# Antibody contacts on a bacterial sugar-transport subunit

## The covered surface

The surface this binder covers is a patch of helices and one short loop on the PTS sugar transporter subunit IIA from Alcaligenaceae, possibly one domain of a longer protein. The phosphotransferase system brings sugars into bacteria and phosphorylates them on the way. The binder is an antibody Fv, a heavy and a light variable domain.

The complexes are modelled, and every effect on binding is a computed judgment drawn from how a structure prediction model rates the interface, not a laboratory measurement.

Target sequence: MVRVVLVMHQPLGSAFAHCAGHVLGCEPDIVLMDITPADSPEDKVIQLQAILAEAPATLVLTDIFGATPFNIARKAVEATQAQGARAELVTGTNLCMIIKALTGPRDNLQELVELVRASGAKGIVSACCTT

Starting binder: VH: EVKLEESGGGLVQPGGSMKLSCAASGFTFKFNEMDWVRQSPEKGLEWVAEIDDVVFGGAIHYAESVKGRFTVSRDDSKSSVYLQMNSLRAEDTGIYYCSGLQNFYWGQGTLVTVSA VL: QVVLTQSPGIMSASPGEKVTITCSASSSVSSIYWFQQKPGTSPKLWIYSTSNLASGVPARFRGSGSGTSYSLTISRMEAEDAATYYCQQSNSYPITFGGGTKLEIK

Folding the sequences together gives this model.
Amino acid sequence: MVRVVLVMHQPLGSAFAHCAGHVLGCEPDIVLMDITPADSPEDKVIQLQAILAEAPATLVLTDIFGATPFNIARKAVEATQAQGARAELVTGTNLCMIIKALTGPRDNLQELVELVRASGAKGIVSACCTT
Amino acid sequence: EVKLEESGGGLVQPGGSMKLSCAASGFTFKFNEMDWVRQSPEKGLEWVAEIDDVVFGGAIHYAESVKGRFTVSRDDSKSSVYLQMNSLRAEDTGIYYCSGLQNFYWGQGTLVTVSA
Amino acid sequence: QVVLTQSPGIMSASPGEKVTITCSASSSVSSIYWFQQKPGTSPKLWIYSTSNLASGVPARFRGSGSGTSYSLTISRMEAEDAATYYCQQSNSYPITFGGGTKLEIK
Repeated sequence: MVRVVLVMHQPLGSAFAHCAGHVLGCEPDIVLMDITPADSPEDKVIQLQAILAEAPATLVLTDIFGATPFNIARKAVEATQAQGARAELVTGTNLCMIIKALTGPRDNLQELVELVRASGAKGIVSACCTT
Repeated sequence: EVKLEESGGGLVQPGGSMKLSCAASGFTFKFNEMDWVRQSPEKGLEWVAEIDDVVFGGAIHYAESVKGRFTVSRDDSKSSVYLQMNSLRAEDTGIYYCSGLQNFYWGQGTLVTVSA
Repeated sequence: QVVLTQSPGIMSASPGEKVTITCSASSSVSSIYWFQQKPGTSPKLWIYSTSNLASGVPARFRGSGSGTSYSLTISRMEAEDAATYYCQQSNSYPITFGGGTKLEIK
């Protein structure tokens, strides 16, 4: 089963997990790593690598591309892939993506990545122009 | 394992009605979209309708060729999607597939024949 | 609506031959899916998001392209690759498919 991990600016990962639980009607199966300015990025990379090593496959979701949580996640995912384990990273997370990650097929990581990306894109709509 | 199983196809006269069903398993049905796609020798694969999940408000989209005649619906408690087909025409003849998860998964299809 | 035009409609290839099937879109799309279908069976997802092989698809298959021009390539034809191949876009409604390419083994 693909594990879902959120690596985001505090408190965004925790807030997303709370909202996902409300939408799903149950406790979401999510591992959280909220990042603060006080955190050592290097220590968080090591911690995240340990989390990724616990599952046969992991999908990591981050908020802003290029920010500190993304860089922590990217380094941990790259190190995990170099060791032959399955891990993928998607950025720019919205709630649609998290719901899809938890409710889609979790037996093929690459297929889940595409479904998550597509759900996120579908959830972004300019709705203000109906007159 | 994702499984989709269509039923309800058969022979119907032009102008008639028919309701197709698709039972789904192996994924969380309530939070995933479902499509109907049909196939005929003349037109190949033709998308018919999509019904979204609760996250997207259950939004419904139809191909222009079936608007006003076909109605897609879902029952999340039964993990099922339906296609009500009214005012059927000869050109509606084909194999009707239930498909889900952005067409990653397909059922076996059910044959609909519209013939006098 | 986005019209997808596949070429050729039908082709034959000998074992070991390189095969290329094209899919042309009437307007730019961000990606294309490919489906394989054999007689008496439902379509199977073969290539998604232009270039990613679906589970169980042999490595001799490759998808490529961007904008309005996409292709599916088989580096070395095998008898089991004989099938009809369809391209699809779902970037905008209505979702549309190409007309199909029937690939036969010589």

Residues prefixed H: or L: belong to the binder's heavy or light chain, numbered straight along each chain; residues without a prefix belong to the target. The patch mixes charge with nonpolar ground. Lys100 and Lys122 supply positive charge, Glu111 and Glu114 negative charge. Val23, Leu24, Ile99 and Leu115 are greasy, and the loop from Gly104 to Asn108 runs along one side.

In the starting model, the first two heavy-chain loops face the lysines: H:Glu33 pairs with Lys100, while H:Glu50 and H:Asp52 pair with Lys122. H:Phe31 covers Val23, Leu24, Ile99 and Thr103. CDR-H3 and the light chain face the glutamates. This design is the first incumbent.

## The tip of CDR-H3 and the light-chain framework

The first variant carries one replacement, H:leucine 101 to proline. H:Leu101 sits in CDR-H3 and rests against Pro105. The H:Leu101-to-proline variant is predicted to bind the target better, and becomes the incumbent. H:Pro101 touches both Pro105 and Leu115, and H:Val2 and H:Phe27 now also reach Pro105. The likely reason is that a compact nonpolar ring suits this nonpolar spot.

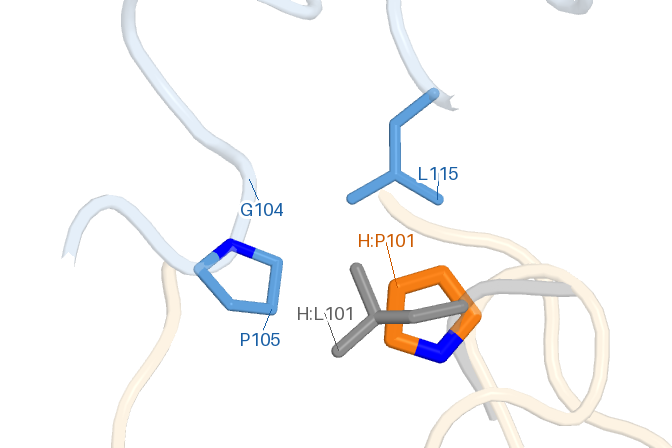
Close-up of H:leucine 101 to proline, old side chain gray and new one orange, with target residues Gly104, Pro105 and Leu115 in blue. In every panel, a dashed line is a polar contact in that particular model; a bond that most other predictions lack is treated as absent in the text.

The next variant pairs L:tyrosine 48 to leucine with L:isoleucine 95 to leucine. L:Tyr48, a framework residue, lies along Gln110, Glu111 and Glu114, and its side chain hydrogen-bonds to the backbone of Gln110 and Glu111. L:Ile95, in CDR-L3, has no steady contact with the target. With both replacements in place, the binder outperforms the incumbent in the prediction, and both are carried forward. L:Leu48 keeps its contact with Glu111 and Glu114 but gives up the hydrogen bonds, and L:Leu95 still touches nothing on the target. The contacts do not account for the gain, and the two replacements are not separated.

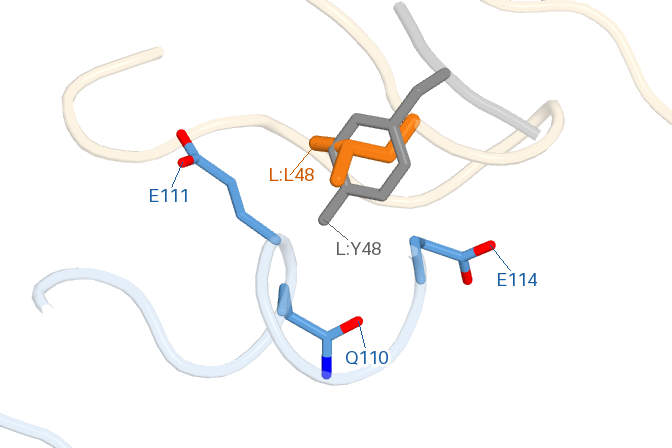
Close-up of L:tyrosine 48 to leucine with target residues Gln110, Glu111 and Glu114.

## CDR-H1 and its neighbors

Four replacements come together here: H:glycine 26 to histidine, H:phenylalanine 27 to alanine, L:serine 49 to valine and L:serine 55 to aspartate. H:Phe27, in CDR-H1, covers Gly104 and Pro105, and H:Gly26 grazes Pro105. In CDR-L2, L:Ser49 lies against Glu114 and L:Ser55 is near Asn108. Once the four are introduced, the modelled interaction between binder and target weakens, so the incumbent stays. H:Ala27 has no steady contact, and H:Phe31 no longer reaches Val23; the two light-chain positions keep much the same neighbors. Losing a large aromatic side chain at H:27 probably contributes, though the other three replacements could share the blame.

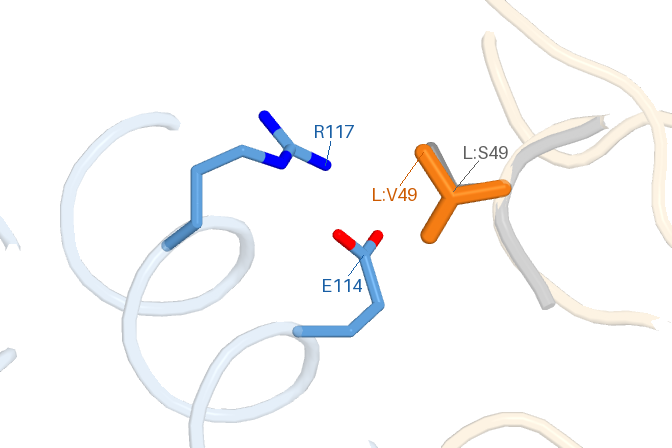
Close-up of L:serine 49 to valine with target residues Glu114 and Arg117.

The next variant joins H:threonine 28 to aspartate with H:glutamine 102 to arginine. H:Thr28, in CDR-H1, rests against Thr103 and shares a backbone-to-backbone hydrogen bond with it. H:Gln102, in CDR-H3, lies on Leu115. Relative to the incumbent, the pair seems, by prediction, to leave complex formation with the target unaffected, and it is not adopted. H:Asp28 keeps both contacts with Thr103. H:Arg102 extends from Leu115 to Ala118, while H:Phe31 loses Val23. The longer arginine probably explains the added reach, but that reach brings no visible net benefit.

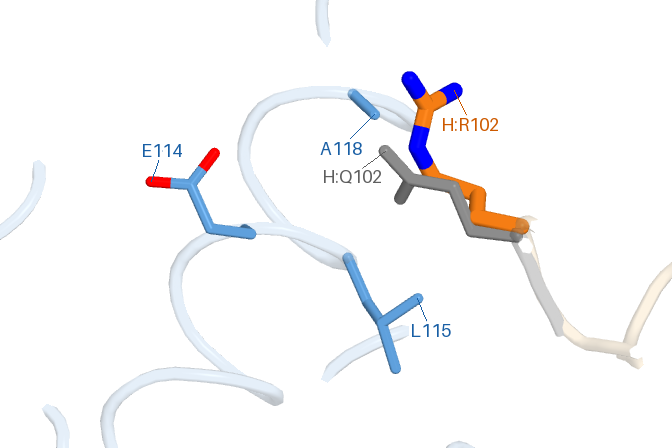
Close-up of H:glutamine 102 to arginine with target residues Glu114, Leu115 and Ala118.

The same two replacements return with two more: H:threonine 28 to aspartate, H:glutamine 102 to arginine, H:glutamate 50 to histidine and L:serine 90 to histidine. In the incumbent, H:Glu50 of CDR-H2 only skirts Lys122, its starting salt bridge gone, and L:Ser90 of CDR-L3 is clear of the target. This four-part variant is predicted to bind the target better, and all four replacements enter the incumbent. H:His50 is still only near Lys122, and L:His90 still makes no steady contact. Elsewhere, L:Ser55 gains a hydrogen bond to Asn108, while H:Asp53 loses a salt bridge with Lys100. Since the first pair alone changes little, the gain seems to depend on adding the histidines, but the contacts do not say which one matters or why.

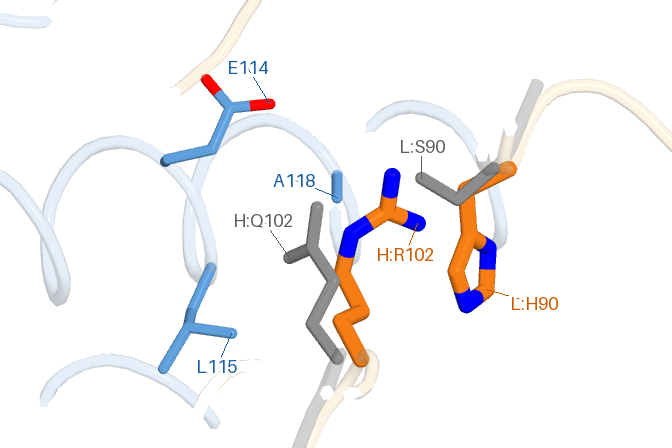
Close-up of H:glutamine 102 to arginine and L:serine 90 to histidine with target residues Glu114, Leu115 and Ala118.

## CDR-L2 and the center of CDR-H1

A single replacement follows, L:serine 49 to aspartate. L:Ser49 now lies close to Glu114 and Arg117 without a firm hold on either. With aspartate in place, the binder matches the incumbent in the prediction, and serine is kept. L:Asp49 forms a salt bridge with Arg117 but also sits against Glu114, which carries the same charge. Attraction to one and repulsion from the other may roughly cancel.

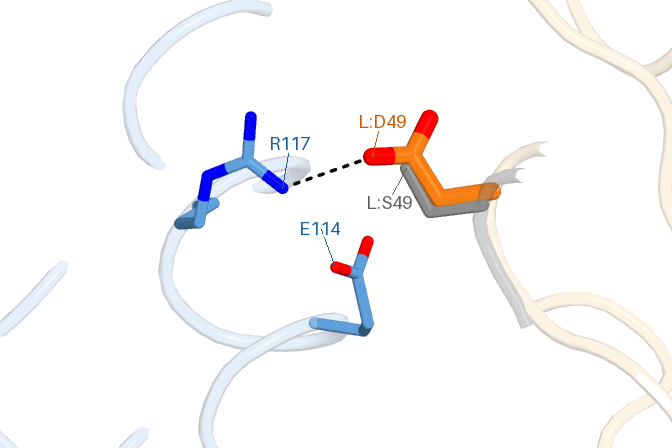
Close-up of L:serine 49 to aspartate with target residues Glu114 and Arg117.

The next variant combines H:phenylalanine 31 to leucine, H:tyrosine 105 to histidine, L:asparagine 52 to threonine and L:serine 55 to asparagine. H:Phe31 fills the greasy ground formed by Val23, Leu24, Ile99 and Thr103, and its backbone hydrogen-bonds to Lys100. H:Tyr105 covers Pro105, L:Asn52 lies near Gln110, and L:Ser55 holds Asn108 through contact and a hydrogen bond. Once these four are introduced, the predicted interaction between binder and target weakens, and the incumbent stands. H:Leu31 keeps the backbone hydrogen bond but touches only Thr103. H:His105 trades Pro105 for a hydrogen bond to Glu111, L:Thr52 settles on Gln110, and L:Asn55 loses its firm hold on Asn108. The smaller side chain at H:31 probably covers the nonpolar patch less well, though the variant cannot isolate that effect.

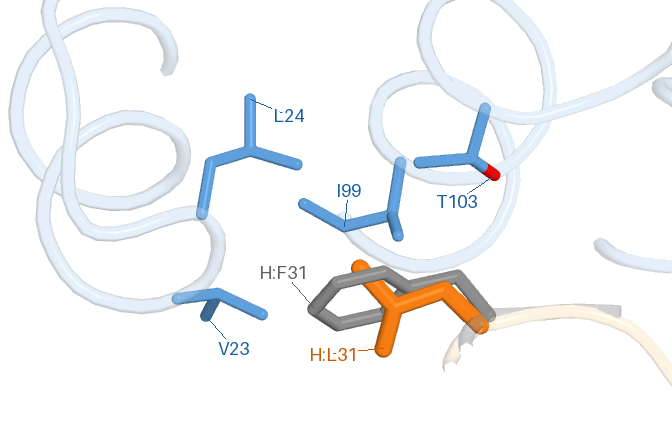
Close-up of H:phenylalanine 31 to leucine with target residues Val23, Leu24, Ile99 and Thr103.

Another four-part variant carries H:glycine 26 to arginine, H:asparagine 32 to valine, L:serine 49 to arginine and L:serine 55 to threonine. H:Asn32, in CDR-H1, makes side-chain hydrogen bonds to Lys100 and to the backbone of Thr103. H:Gly26 is near Pro105, L:Ser49 near Glu114 and Arg117, and L:Ser55 is bonded to Asn108. Relative to the incumbent, the set seems, by prediction, to disfavor complex formation with the target strongly, and none of it is kept. H:Val32 loses both hydrogen bonds. L:Arg49 pairs with Glu114 but crowds the like-charged Arg117, while L:Thr55 keeps Asn108 and adds Glu111. Valine's nonpolar side chain cannot replace asparagine's hydrogen bonds, a likely part of the loss, but four changes are mixed here.

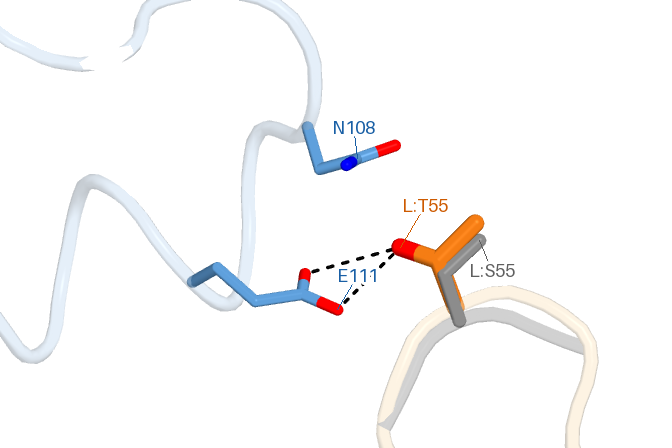
Close-up of L:serine 55 to threonine with target residues Asn108 and Glu111.

## The loop side and the lysine side

This variant pairs H:phenylalanine 27 to histidine with H:aspartate 52 to arginine. H:Phe27 covers Gly104 and Pro105, and H:Asp52, in CDR-H2, forms a salt bridge with Lys122. The paired variant is predicted to bind the target far worse, and the incumbent is unchanged. The binder is modelled in a different position, where H:His27 has no steady contact and H:Arg52 pairs with Glu27 of the target. Putting a positive side chain where an acid met Lys122 probably disfavors the original arrangement, but the share owed to H:27 is unknown.

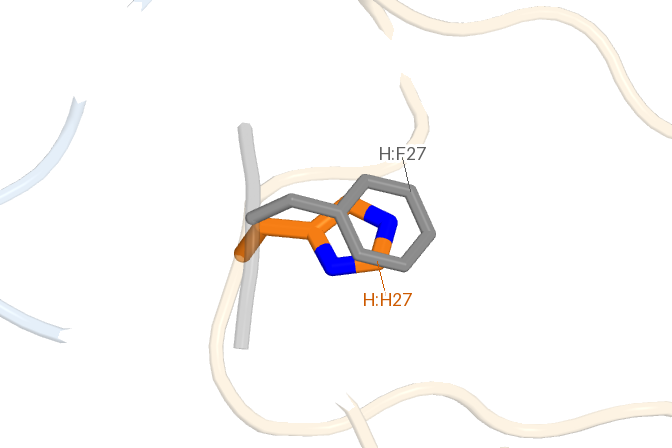
Close-up of H:phenylalanine 27 to histidine, with the old binder laid onto the new pose and no target residue close enough to be drawn.

One replacement follows, H:aspartate 28 to threonine, which restores the starting residue. H:Asp28 rests against Thr103 and shares a backbone-to-backbone hydrogen bond with it. With threonine in place, the binder matches the incumbent in the prediction, and aspartate stays. H:Thr28 makes the same two contacts. Because the backbone supplies the hydrogen bond, the choice of side chain probably matters little here.

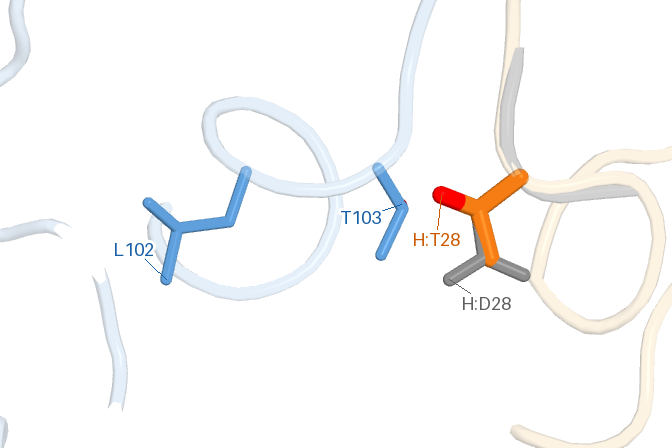
Close-up of H:aspartate 28 to threonine with target residues Leu102 and Thr103.

Next comes H:asparagine 32 to serine, on its own. H:Asn32 still holds Lys100 and the backbone of Thr103 through its side chain. Once serine is introduced, the predicted interaction between binder and target weakens greatly, and asparagine is retained. H:Ser32 is left merely near Lys100, with both hydrogen bonds gone. Nearby, H:Val2 loses Pro105 and H:Phe27 loses Gly104. Serine is polar but shorter, so it probably cannot reach both partners.

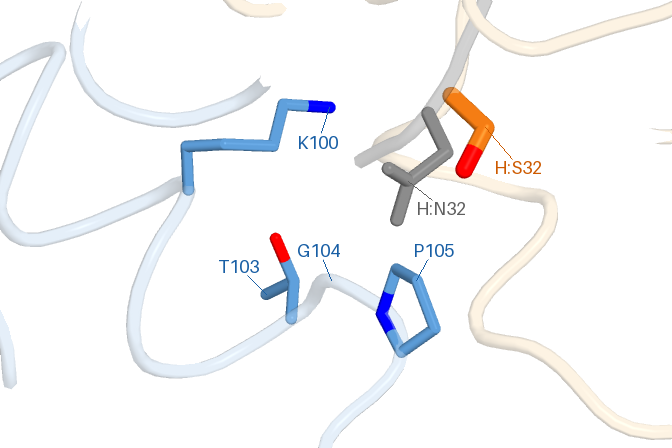
Close-up of H:asparagine 32 to serine with target residues Lys100, Thr103, Gly104 and Pro105.

## The light-chain edge

Two replacements meet in the next variant, L:tyrosine 33 to valine and L:serine 49 to tyrosine. L:Tyr33, in CDR-L1, lies against Glu114 and hydrogen-bonds to it, while L:Ser49 is only near Glu114 and Arg117. Relative to the incumbent, the pair seems, by prediction, to leave complex formation with the target unaffected, and it is not carried forward. L:Val33 has no steady contact, but L:Tyr49 covers Glu114 and Arg117, and H:Arg102 now forms a salt bridge with Glu114. These new contacts may make up for the lost hydrogen bond.

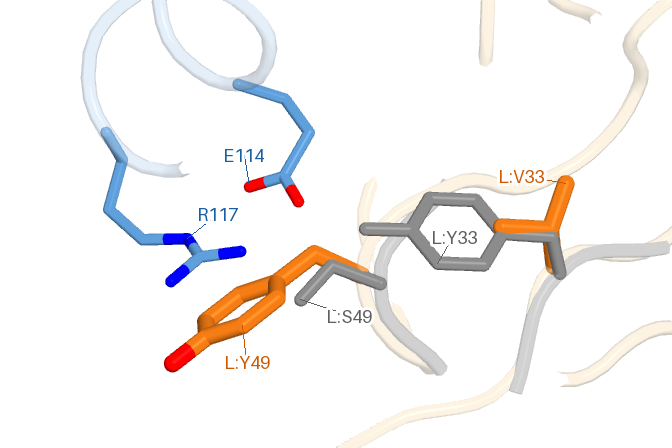
Close-up of L:serine 49 to tyrosine and L:tyrosine 33 to valine with target residues Glu114 and Arg117.

The following variant changes the first of these positions alone, L:tyrosine 33 to serine, again removing the aromatic ring that meets Glu114. This variant is predicted to bind the target about as well as the incumbent, which stays in place. L:Ser33 has no steady contact, and H:Arg102 again pairs with Glu114. That opposite-charge pairing probably offsets what the tyrosine gave.

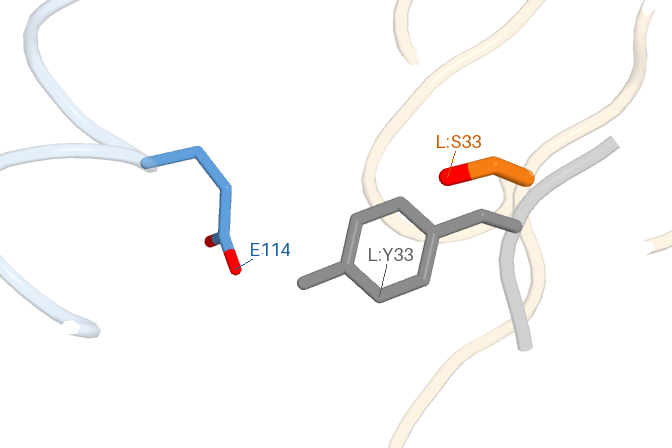
Close-up of L:tyrosine 33 to serine with target residue Glu114.

The other half is then tried alone, L:serine 49 to tyrosine, at the spot near Glu114 and Arg117. With tyrosine in place, the binder matches the incumbent in the prediction, and serine remains. L:Tyr49 lies across both target residues, but H:Arg102 now sits close to Arg117, a like charge. That repulsion may offset the added contact.

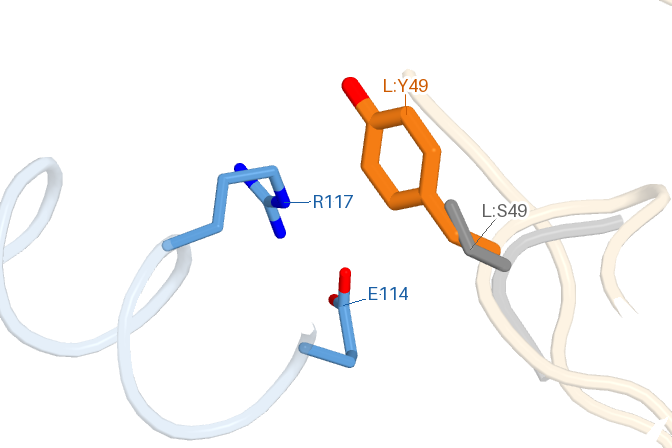
Close-up of L:serine 49 to tyrosine with target residues Glu114 and Arg117.

## The aromatic of CDR-H2

This variant carries H:phenylalanine 56 to tyrosine. H:Phe56 covers Cys96, Lys122 and Gly123. Once tyrosine is introduced, the predicted interaction between binder and target persists essentially unaltered, and phenylalanine is kept. H:Tyr56 gains a side-chain hydrogen bond to the backbone of Ser119 but keeps only Lys122 among its earlier contacts. A polar gain probably balances a loss of nonpolar contact.

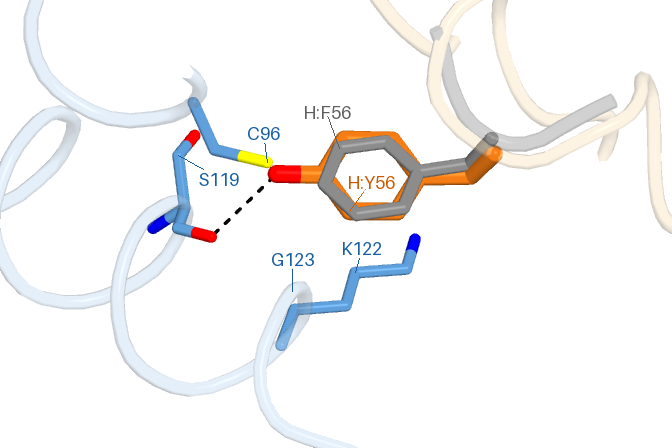
Close-up of H:phenylalanine 56 to tyrosine with target residues Cys96, Ser119, Lys122 and Gly123.

## The final complex

The overall best is the incumbent set by the four-part variant that added H:His50 and L:His90. It differs from the start at H:Asp28, H:His50, H:Pro101, H:Arg102, L:Leu48, L:His90 and L:Leu95, and is predicted to bind far better than the starting design.

Final binder: VH: EVKLEESGGGLVQPGGSMKLSCAASGFDFKFNEMDWVRQSPEKGLEWVAHIDDVVFGGAIHYAESVKGRFTVSRDDSKSSVYLQMNSLRAEDTGIYYCSGPRNFYWGQGTLVTVSA VL: QVVLTQSPGIMSASPGEKVTITCSASSSVSSIYWFQQKPGTSPKLWILSTSNLASGVPARFRGSGSGTSYSLTISRMEAEDAATYYCQQHNSYPLTFGGGTKLEIK

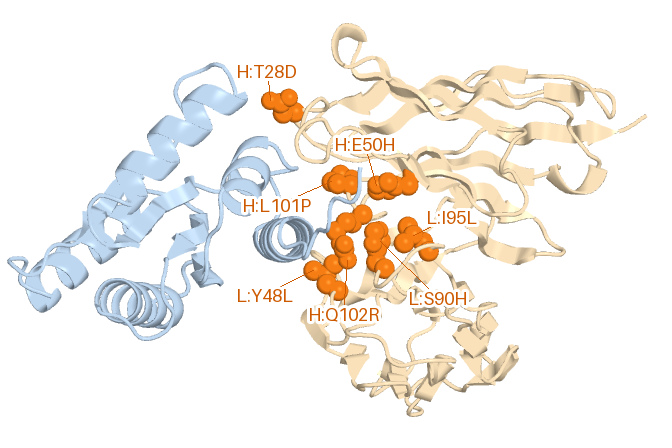
The whole final complex, target pale blue and binder pale orange, with the side chains that differ from the start as orange spheres.

## What this surface wants from a binder

The predictions favor a heavy chain that carries most of the interface. The clearest demand is at H:32, where asparagine bonds to Lys100 and the backbone of Thr103; serine alone costs a great deal, and valine appears in another poor variant. Nearby, large aromatics look valuable at H:31, over Val23, Leu24 and Ile99, and at H:27, over Gly104 and Pro105, although their replacements were tested only in combinations.

Facing the lysines, acids fit the charge. H:Glu33 pairs with Lys100 throughout the incumbents but is never varied. H:Asp52 pairs with Lys122, and arginine there is best avoided, with the caution that it was tested alongside a change at H:27. At H:56, phenylalanine and tyrosine serve equally well.

In CDR-H3, proline at H:101 is favored over leucine beside Pro105 and Leu115. Arginine at H:102 is compatible with the best design, but its own effect is not isolated. The same doubt covers leucine at L:48 and the histidines at H:50 and L:90.

Other positions are forgiving. H:28 accepts threonine or aspartate, L:33 can lose its tyrosine, and L:49 accepts serine, aspartate or tyrosine. Near the neighboring Glu114 and Arg117, a new charge tends to meet both a partner and a rival, so added contacts there do not promise tighter predicted binding.